Reading a nanobody interface on a RelE/StbE toxin

The surface this nanobody covers combines a helix, a nearby loop, part of a sheet and the aromatic C-terminal tail of its target, a RelE/StbE family addiction module toxin from Pseudomonadota.

Target sequence: MNLRYTPQARSDLAEIHDYIAQENPAAARRVVQLVRDSAKALPDNPLVGRPGRVPGTRELAIGRFPFVLAYRVSSDEVQILSVIHTARAWPESF

Starting nanobody: QVQLVESGGGLVQAGGSLRLSCAASGSLLFLYNVGWYRQAPGKQRELVAAIMADGTMKYADSVKGRFTLSRDNAKNTVYLQMNSLKPEDTAVYYCNVRGRDSYWGQGTQVTVSS

Computed backbone of the complex, before any changes:
């Protein structure tokens, strides 16, 4: 089973790297590597992520960081669609 | 996992100041929404101040103008500067980090005597 990144997913990963690298270049490299390693495991276990918000997609949590990897599975391919920053808005009003 | 340690609480007279720290390990705080909550005995935990991942800062009306958030990303720490403290500010203060999951520190006691 092949692994492929969309243009959007490549752009997302570059943006996440640059965001983190402004504060911590070594952490930026570690996060990118963790995303790539997580994605690389998907062809062998394509259903490990949870069903995604978009029908026909799945989402894999990225370790201890607030990111998810959104992907799609076909007969021959795992396609990485995006990398999403999952920061949560406060529901409480002040 | 993500671990949070609050510090800087203590006993202070009304009108005094304290600075609380929330130091994190296991992740990078600037990627999260970070909140300070407090809970007085017999009361519900309430959100006091929050700094969003994008840097936006929000304050409860009861503390606005007296409490100030700051963030030191190199130290992976969020601070709450509390000035002009009142007996009503007496509570256990908790740091909370929200991303995919919610993480809490152990809390630090703040006691303001008159």
């Amino acid at each position: 089973m092949n692994l492929r990144y969309t243009p959007q997913a490549r752009s997302d990963l570059a943006e996440i790297h640059d965001y983190i690298a402004q504060e911590n270049p070594a952490a930026a490299r570690r996060v990118v590597q963790l995303v790539r390693d997580s994605a690389k495991a998907l062809p062998d276990n394509p259903l490990v992520g949870r069903p995604g918000r978009v029908p026909g997609t799945r989402e894999l949590a990225i370790g201890r960081f607030p990111f998810v990897l959104a992907y799609r599975v076909s007969s021959d391919e795992v396609q990485i669609l995006s990398v999403i920053h999952t920061a949560r808005a406060w529901p409480e009003s002040f | 996992q993500v671990q949070l340690v609050e510090s800087g609480g203590g006993l202070v007279q009304a009108g005094g100041s304290l600075r609380l720290s929330c130091a994190a390990s296991g992740s990078l705080l600037f990627l999260y929404n970070v909140g300070w909550y407090r809970q007085a005995p017999g009361k519900q935990r309430e959100l006091v101040a929050a700094i969003m991942a994008d840097g936006t800062m929000k304050y409860a009306d009861s503390v606005k103008g007296r409490f100030t958030l700051s963030r030191d990303n190199a130290k992976n720490t969020v601070y709450l500067q509390m000035n002009s403290l009142k007996p009503e500010d007496t509570a256990v203060y908790y740091c909370n980090v929200r991303g995919r999951d919610s993480y809490w520190g152990q809390g630090t006691q703040v006691t303001v005597s008159s």

Every structure and outcome here is a computed prediction, unverified by measurement. Numbering runs sequentially along each chain, without an antibody scheme. Each variant is compared with the parent sequence, the best design so far, which changes only when a variant improves on it.

1. The binder's CDR2 takes A50F and A53Y. Ala50 touches target Trp90, and the backbone of Ala53 hydrogen-bonds to target Tyr19. Is this variant predicted to be better, worse or tied? Result: Better, and it becomes the parent sequence. Phe50 extends to target Pro91 and Phe94, while Tyr53 keeps the bond and adds His85 and Ala87. The rings probably cover surface that alanine cannot reach, though their contributions are not separated.

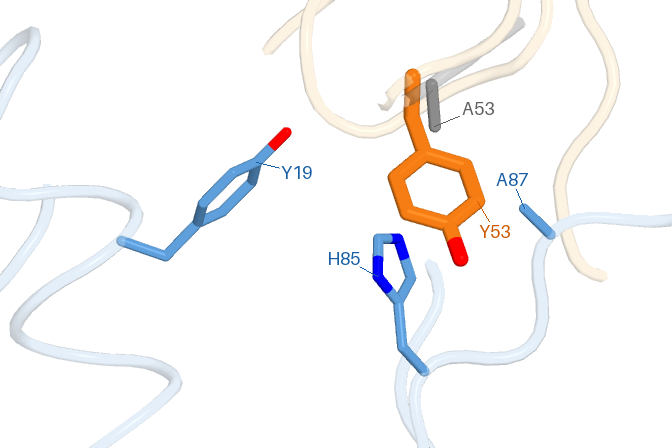
A53Y beside target Tyr19, His85 and Ala87, with old side chains gray, new ones orange and target residues blue in the close-ups. In every panel, a dashed line is a polar contact in that particular model; a bond that most other predictions lack is treated as absent in the text.

2. In CDR1, Tyr32 rests against target Pro66 and hydrogen-bonds to the backbone of Arg64. Would Y32E help or hurt the predicted interaction? Result: It hurts badly. Glu32 still meets Pro66, but both it and binder Ser27 lose their bonds to Arg64. A carboxylate is probably a poor substitute for a ring against proline.

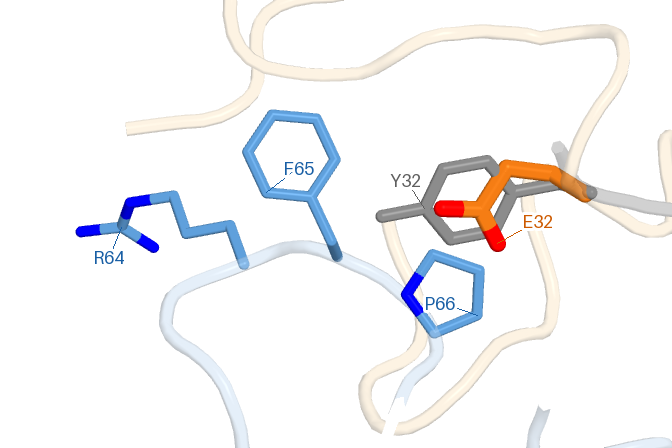
Y32E with target Arg64, Phe65 and Pro66.

3. Binder Asn33, in CDR1, bonds to the target's Arg88 backbone and touches Trp90; Tyr53 meets target Tyr19, His85 and Ala87. Does the N33P, Y53R variant retain less predicted affinity than the parent sequence? Result: Yes, far less. The model cannot place it reliably. Proline removes hydrogen-bond donors and arginine brings charge near target Arg88, so either could be responsible.

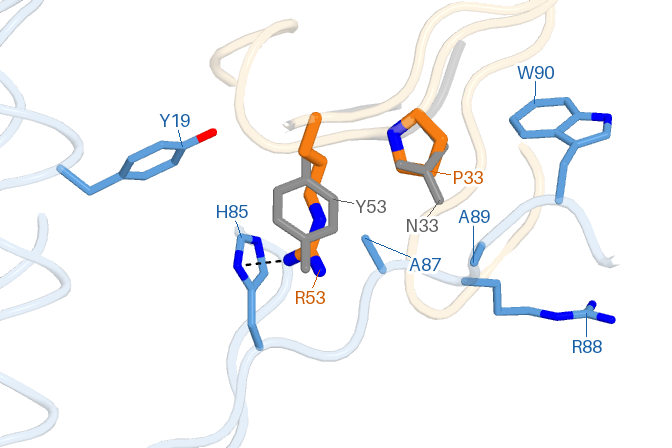
Y53R and N33P with target Tyr19, His85, Ala87, Arg88 and Trp90.

4. In CDR3, Arg98 touches target Trp90, while Arg100 touches target Val68 and lies near the similarly charged Arg50. How should R98N with R100D be tagged: better, worse or tie? Result: A predicted tie, so the parent sequence stays. Asn98 only grazes target Ala87 and Trp90, Asp100 finds no lasting partner, and binder Asn96 leaves Trp90. Relief of repulsion may offset the lost contacts.

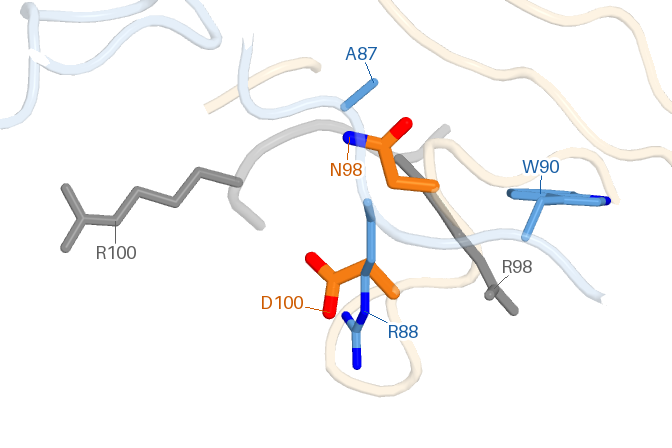
R100D and R98N near target Ala87, Arg88 and Trp90, with the old binder laid onto the new pose.

5. Binder Asn33 and Arg98 both touch target Trp90, with Asn33 also bonding to the Arg88 backbone. Would N33F with R98Y help or hurt? Result: The pair is predicted to hurt greatly, leaving no dependable binding arrangement. The added rings may crowd this region, and phenylalanine cannot supply the side-chain hydrogen bond.

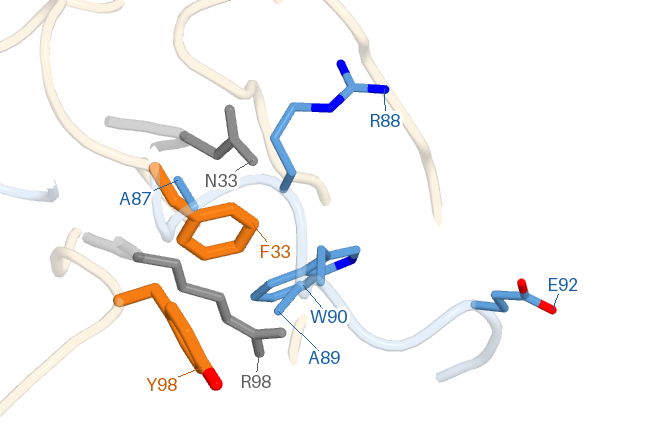
R98Y and N33F with target Ala87, Arg88, Trp90 and Glu92.

6. Binder Tyr32 contacts the target's Arg64 backbone and Pro66, and Arg98 contacts Trp90. Does Y32F with R98K leave less predicted affinity? Result: No, it holds far more, and both replacements enter the parent sequence. Phe32 gives up the hydrogen bond but lies against target Phe65 and Pro66, while Lys98 keeps Trp90. Binder Asn33 shifts its bond to the Ala87 backbone, and binder Tyr37 and Leu47 release Trp90. A closer nonpolar fit is plausible, but neither replacement is tested alone.

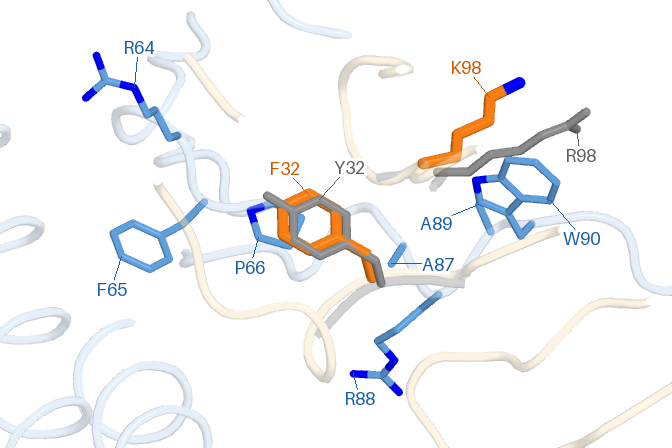
Y32F and R98K with target Arg64, Phe65, Pro66, Ala87 and Trp90.

7. Phe30 in CDR1 lies along the target helix at Tyr19, Ile20 and Glu23; Lys58 in CDR2 touches target Phe94. Is F30I with K58M better, worse or a tie? Result: Far worse in the model, with no settled position on the target. Branched isoleucine may cover the helix less well than a flat ring, though K58M could also matter.

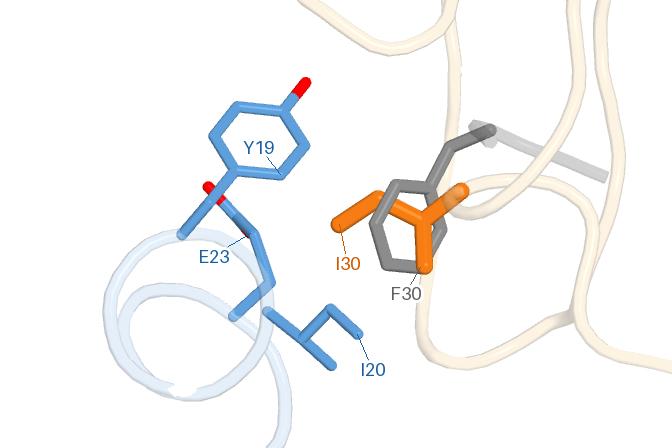
F30I with target Tyr19, Ile20 and Glu23.

8. Leu28 in CDR1 leans on target Phe65, and binder Lys98 on Trp90. Would L28R with K98Y help or hurt? Result: It hurts the prediction severely, and the placement becomes uncertain. Charge beside Phe65 and bulk at position 98 are both possible causes.

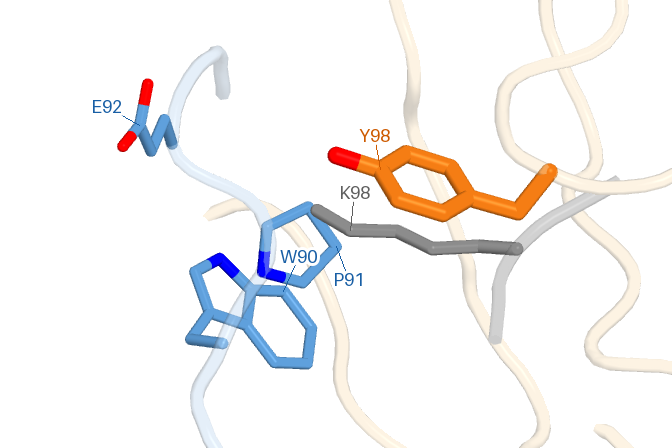
K98Y with target Trp90, Pro91 and Glu92.

9. Binder Phe30 covers target Tyr19, Ile20 and Glu23, and Phe32 covers Phe65 and Pro66. Is F30Y with F32A expected to retain less affinity? Result: Yes, much less, and no credible complex emerges. Losing the ring at 32 probably costs nonpolar contact, while the hydroxyl at 30 cannot be judged separately.

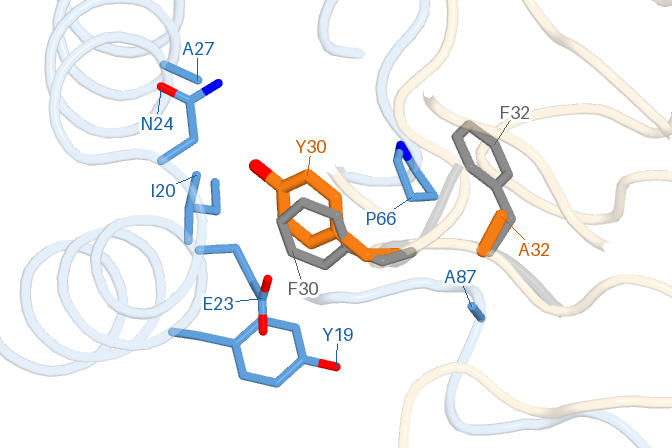
F30Y and F32A near target Tyr19, Ile20, Glu23 and Pro66, with the variant laid onto the earlier design's pose.

10. Binder Asn33 now bonds to the target's Ala87 backbone and touches Trp90. Which tag suits N33Y: better, worse or tie? Result: Far worse, as modelled. Tyr33 merely brushes target Ala87 and Glu92; binder Tyr53 gains a bond to Arg88 but leaves Ala87. This lone replacement suggests that a small polar side chain fits here, consistent with the proline and phenylalanine variants.

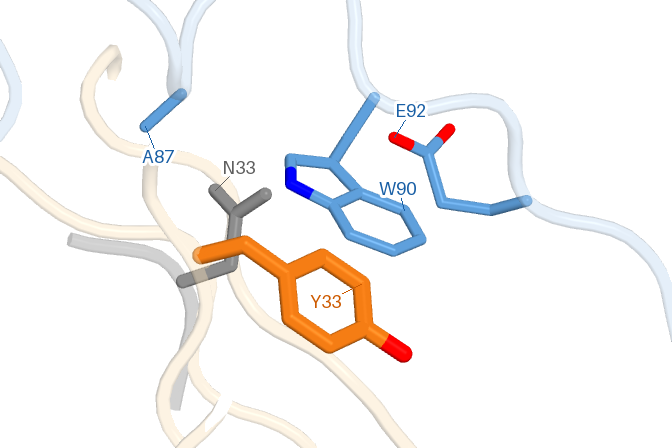
N33Y with target Ala87, Trp90 and Glu92.

11. Binder Phe32 meets target Phe65 and Pro66, while the Tyr53 ring meets His85, Ala87 and Arg88. Would reverting both, with F32Y and Y53A, help or hurt? Result: A large predicted loss. Tyr32 keeps only Pro66, and Ala53 only its backbone bond to target Tyr19. Reduced packing at either site could explain it.

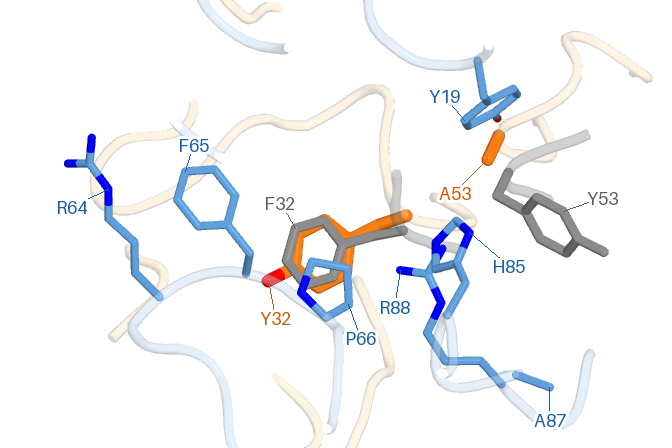
F32Y and Y53A with target Tyr19, Phe65, Pro66, His85, Ala87 and Arg88.

12. Thr56 in CDR2 has no lasting contact with the target. Does T56Y retain less predicted affinity than the parent sequence? Result: Yes, far less. Tyr56 finds no partner either, but contacts shift elsewhere: binder Phe50 loses target Glu92, and Tyr37 and Leu47 regain Trp90. These changes do not clearly explain so large a drop.

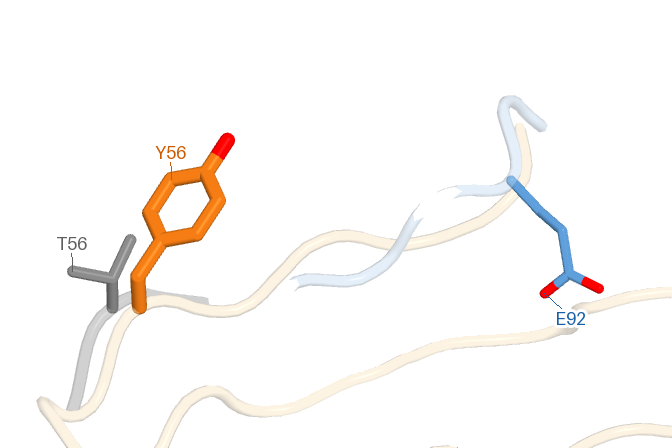
T56Y with target Glu92.

13. Leu31 in CDR1 nestles among target Tyr19, Ile20, Pro66 and Phe67, its backbone bonded to His85; binder Lys98 touches Trp90. Is L31P with K98R better, worse or tied? Result: Far worse by prediction, without a trustworthy placement. Earlier designs dock with Arg98, so suspicion falls on proline, which shortens the side chain and constrains the backbone.

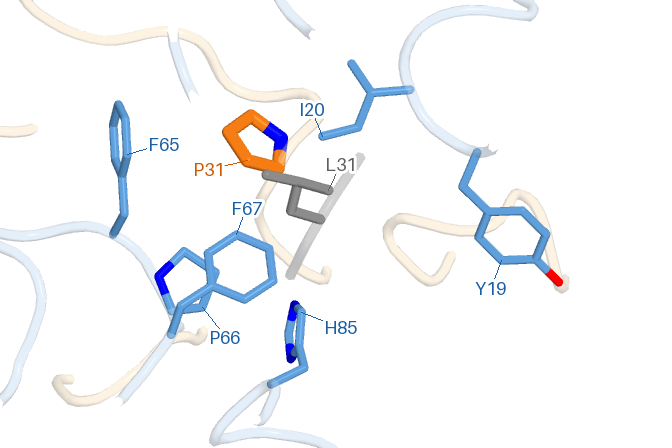
L31P with target Tyr19, Ile20, Pro66, Phe67 and His85.

14. Binder Phe32 sits against target Phe65 and Pro66, and Gly99 in CDR3 skims Pro66, Thr86, Ala87 and Trp90. Would F32N with G99A help or hurt? Result: It is predicted to hurt sharply, leaving the docking unresolved. Asparagine may suit the nonpolar patch poorly, or the added methyl at 99 may lack room.

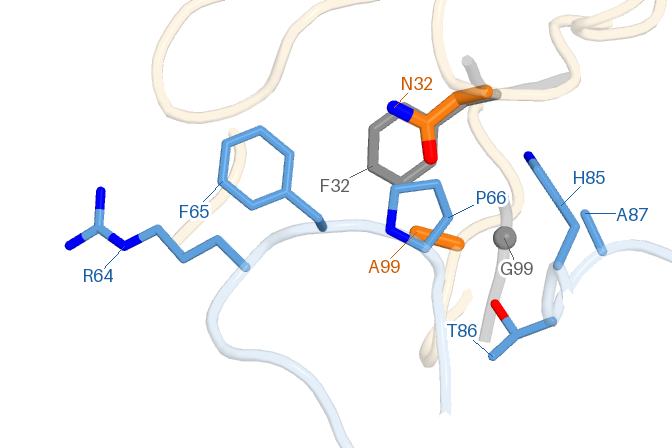
F32N and G99A with target Phe65, Pro66, Thr86 and Ala87.

15. Binder Leu28 touches target Phe65, and Tyr53 contacts Tyr19, His85, Ala87 and Arg88. Does L28Q with Y53F retain less modelled affinity? Result: Yes, far less, with no convincing bound position. As with L28R, a polar group faces Phe65, although the missing hydroxyl at 53 may contribute.

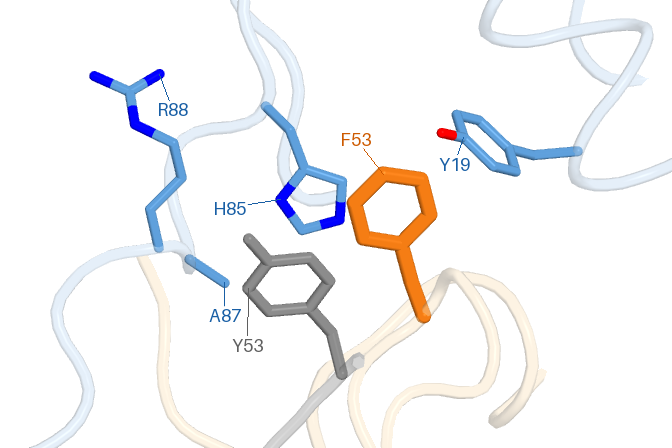
Y53F with target Tyr19, His85, Ala87 and Arg88.

16. Ser27 in CDR1 touches target Arg64 and bonds to its backbone; binder Phe32 meets Phe65 and Pro66. Is S27Q with F32Y better, worse or a tie? Result: The prediction is far worse. Gln27 scarcely reaches Arg64, while Tyr32 bonds to that backbone but loses Phe65. The short serine and the plain ring probably fit this loop more closely, though their effects are not separated.

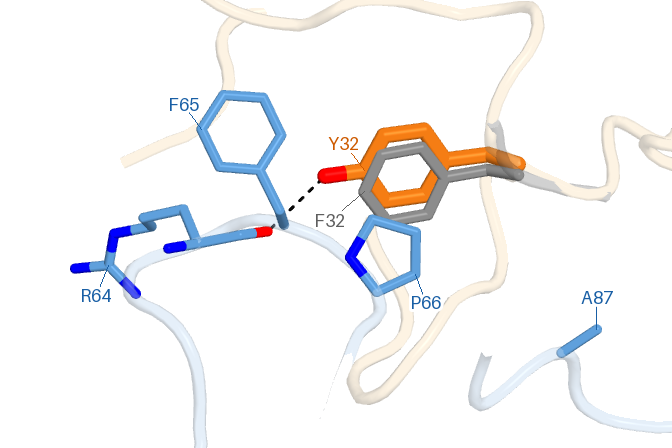
F32Y with target Arg64, Phe65, Pro66 and Ala87.

17. Binder Arg100 touches target Ala61 and Thr86, bonds to Thr86 through its backbone, and remains near target Arg50. Would R100Y help or hurt? Result: It helps in the model, and joins the parent sequence. Tyr100 lies against target Arg50, Ala61 and Val68 and hydrogen-bonds to Glu59, while binder Asp101 forms a salt bridge with Arg50. The gain probably combines lost repulsion with new contacts, which Asp100 does not supply in the earlier tie.

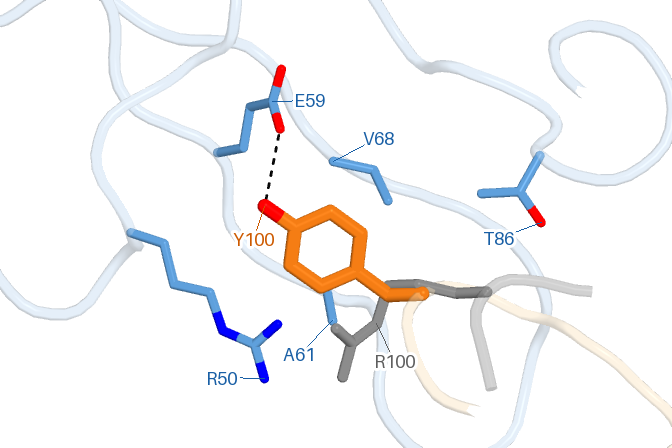
R100Y with target Arg50, Glu59, Ala61, Val68 and Thr86.

18. Binder Phe50 now lies along target Glu92, Ser93 and Phe94. Does F50L retain less predicted affinity? Result: No, about the same, and the parent sequence stands. Leu50 keeps Glu92 and Phe94; binder Lys98 gains packing with Glu92, while Met52 loses Pro91 and Glu92. Nonpolar bulk seems sufficient here, without an aromatic ring.

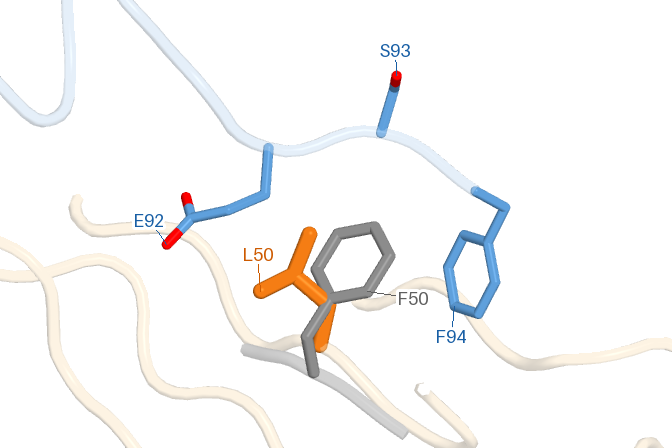
F50L with target Glu92, Ser93 and Phe94.

The best design is variant 17, carrying Y32F, A50F, A53Y, R98K and R100Y. It is predicted to be far better than the start, with a confidently modelled interface.

Final nanobody: QVQLVESGGGLVQAGGSLRLSCAASGSLLFLFNVGWYRQAPGKQRELVAFIMYDGTMKYADSVKGRFTLSRDNAKNTVYLQMNSLKPEDTAVYYCNVKGYDSYWGQGTQVTVSS

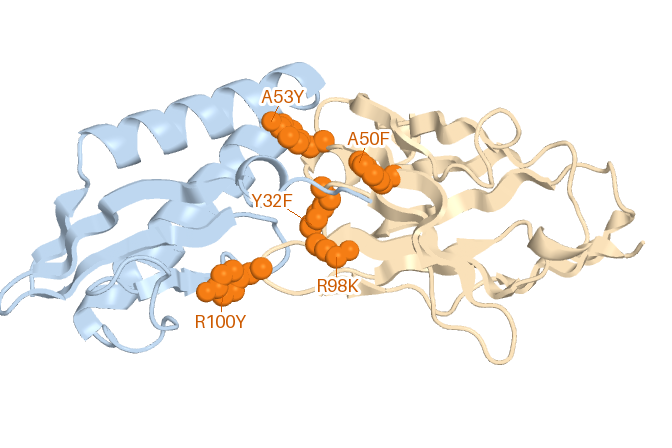
The final complex, with the target pale blue, the binder pale orange and side chains that differ from the start as orange spheres.

What does this target want? The predictions favor a nonpolar CDR1: Leu28 against target Phe65, Phe30 along the helix, Leu31 among Tyr19, Ile20 and Phe67, and Phe32 on Pro66. Small polar side chains, binder Ser27 and Asn33, reach the target backbone.

In CDR2 they favor Tyr53 beside target His85 and Ala87, and phenylalanine or leucine at 50 against the tail. In CDR3 they favor neutral, aromatic Tyr100 near target Arg50, with binder Asp101 pairing with that arginine and Lys98 with target Glu92.

The clearest things to avoid in the model are glutamate at binder position 32, tyrosine at 33 or 56, and positive charge at 100. Polar residues at 28, proline in CDR1 and tyrosine at 98 also look unfavorable, but that evidence comes only from paired replacements.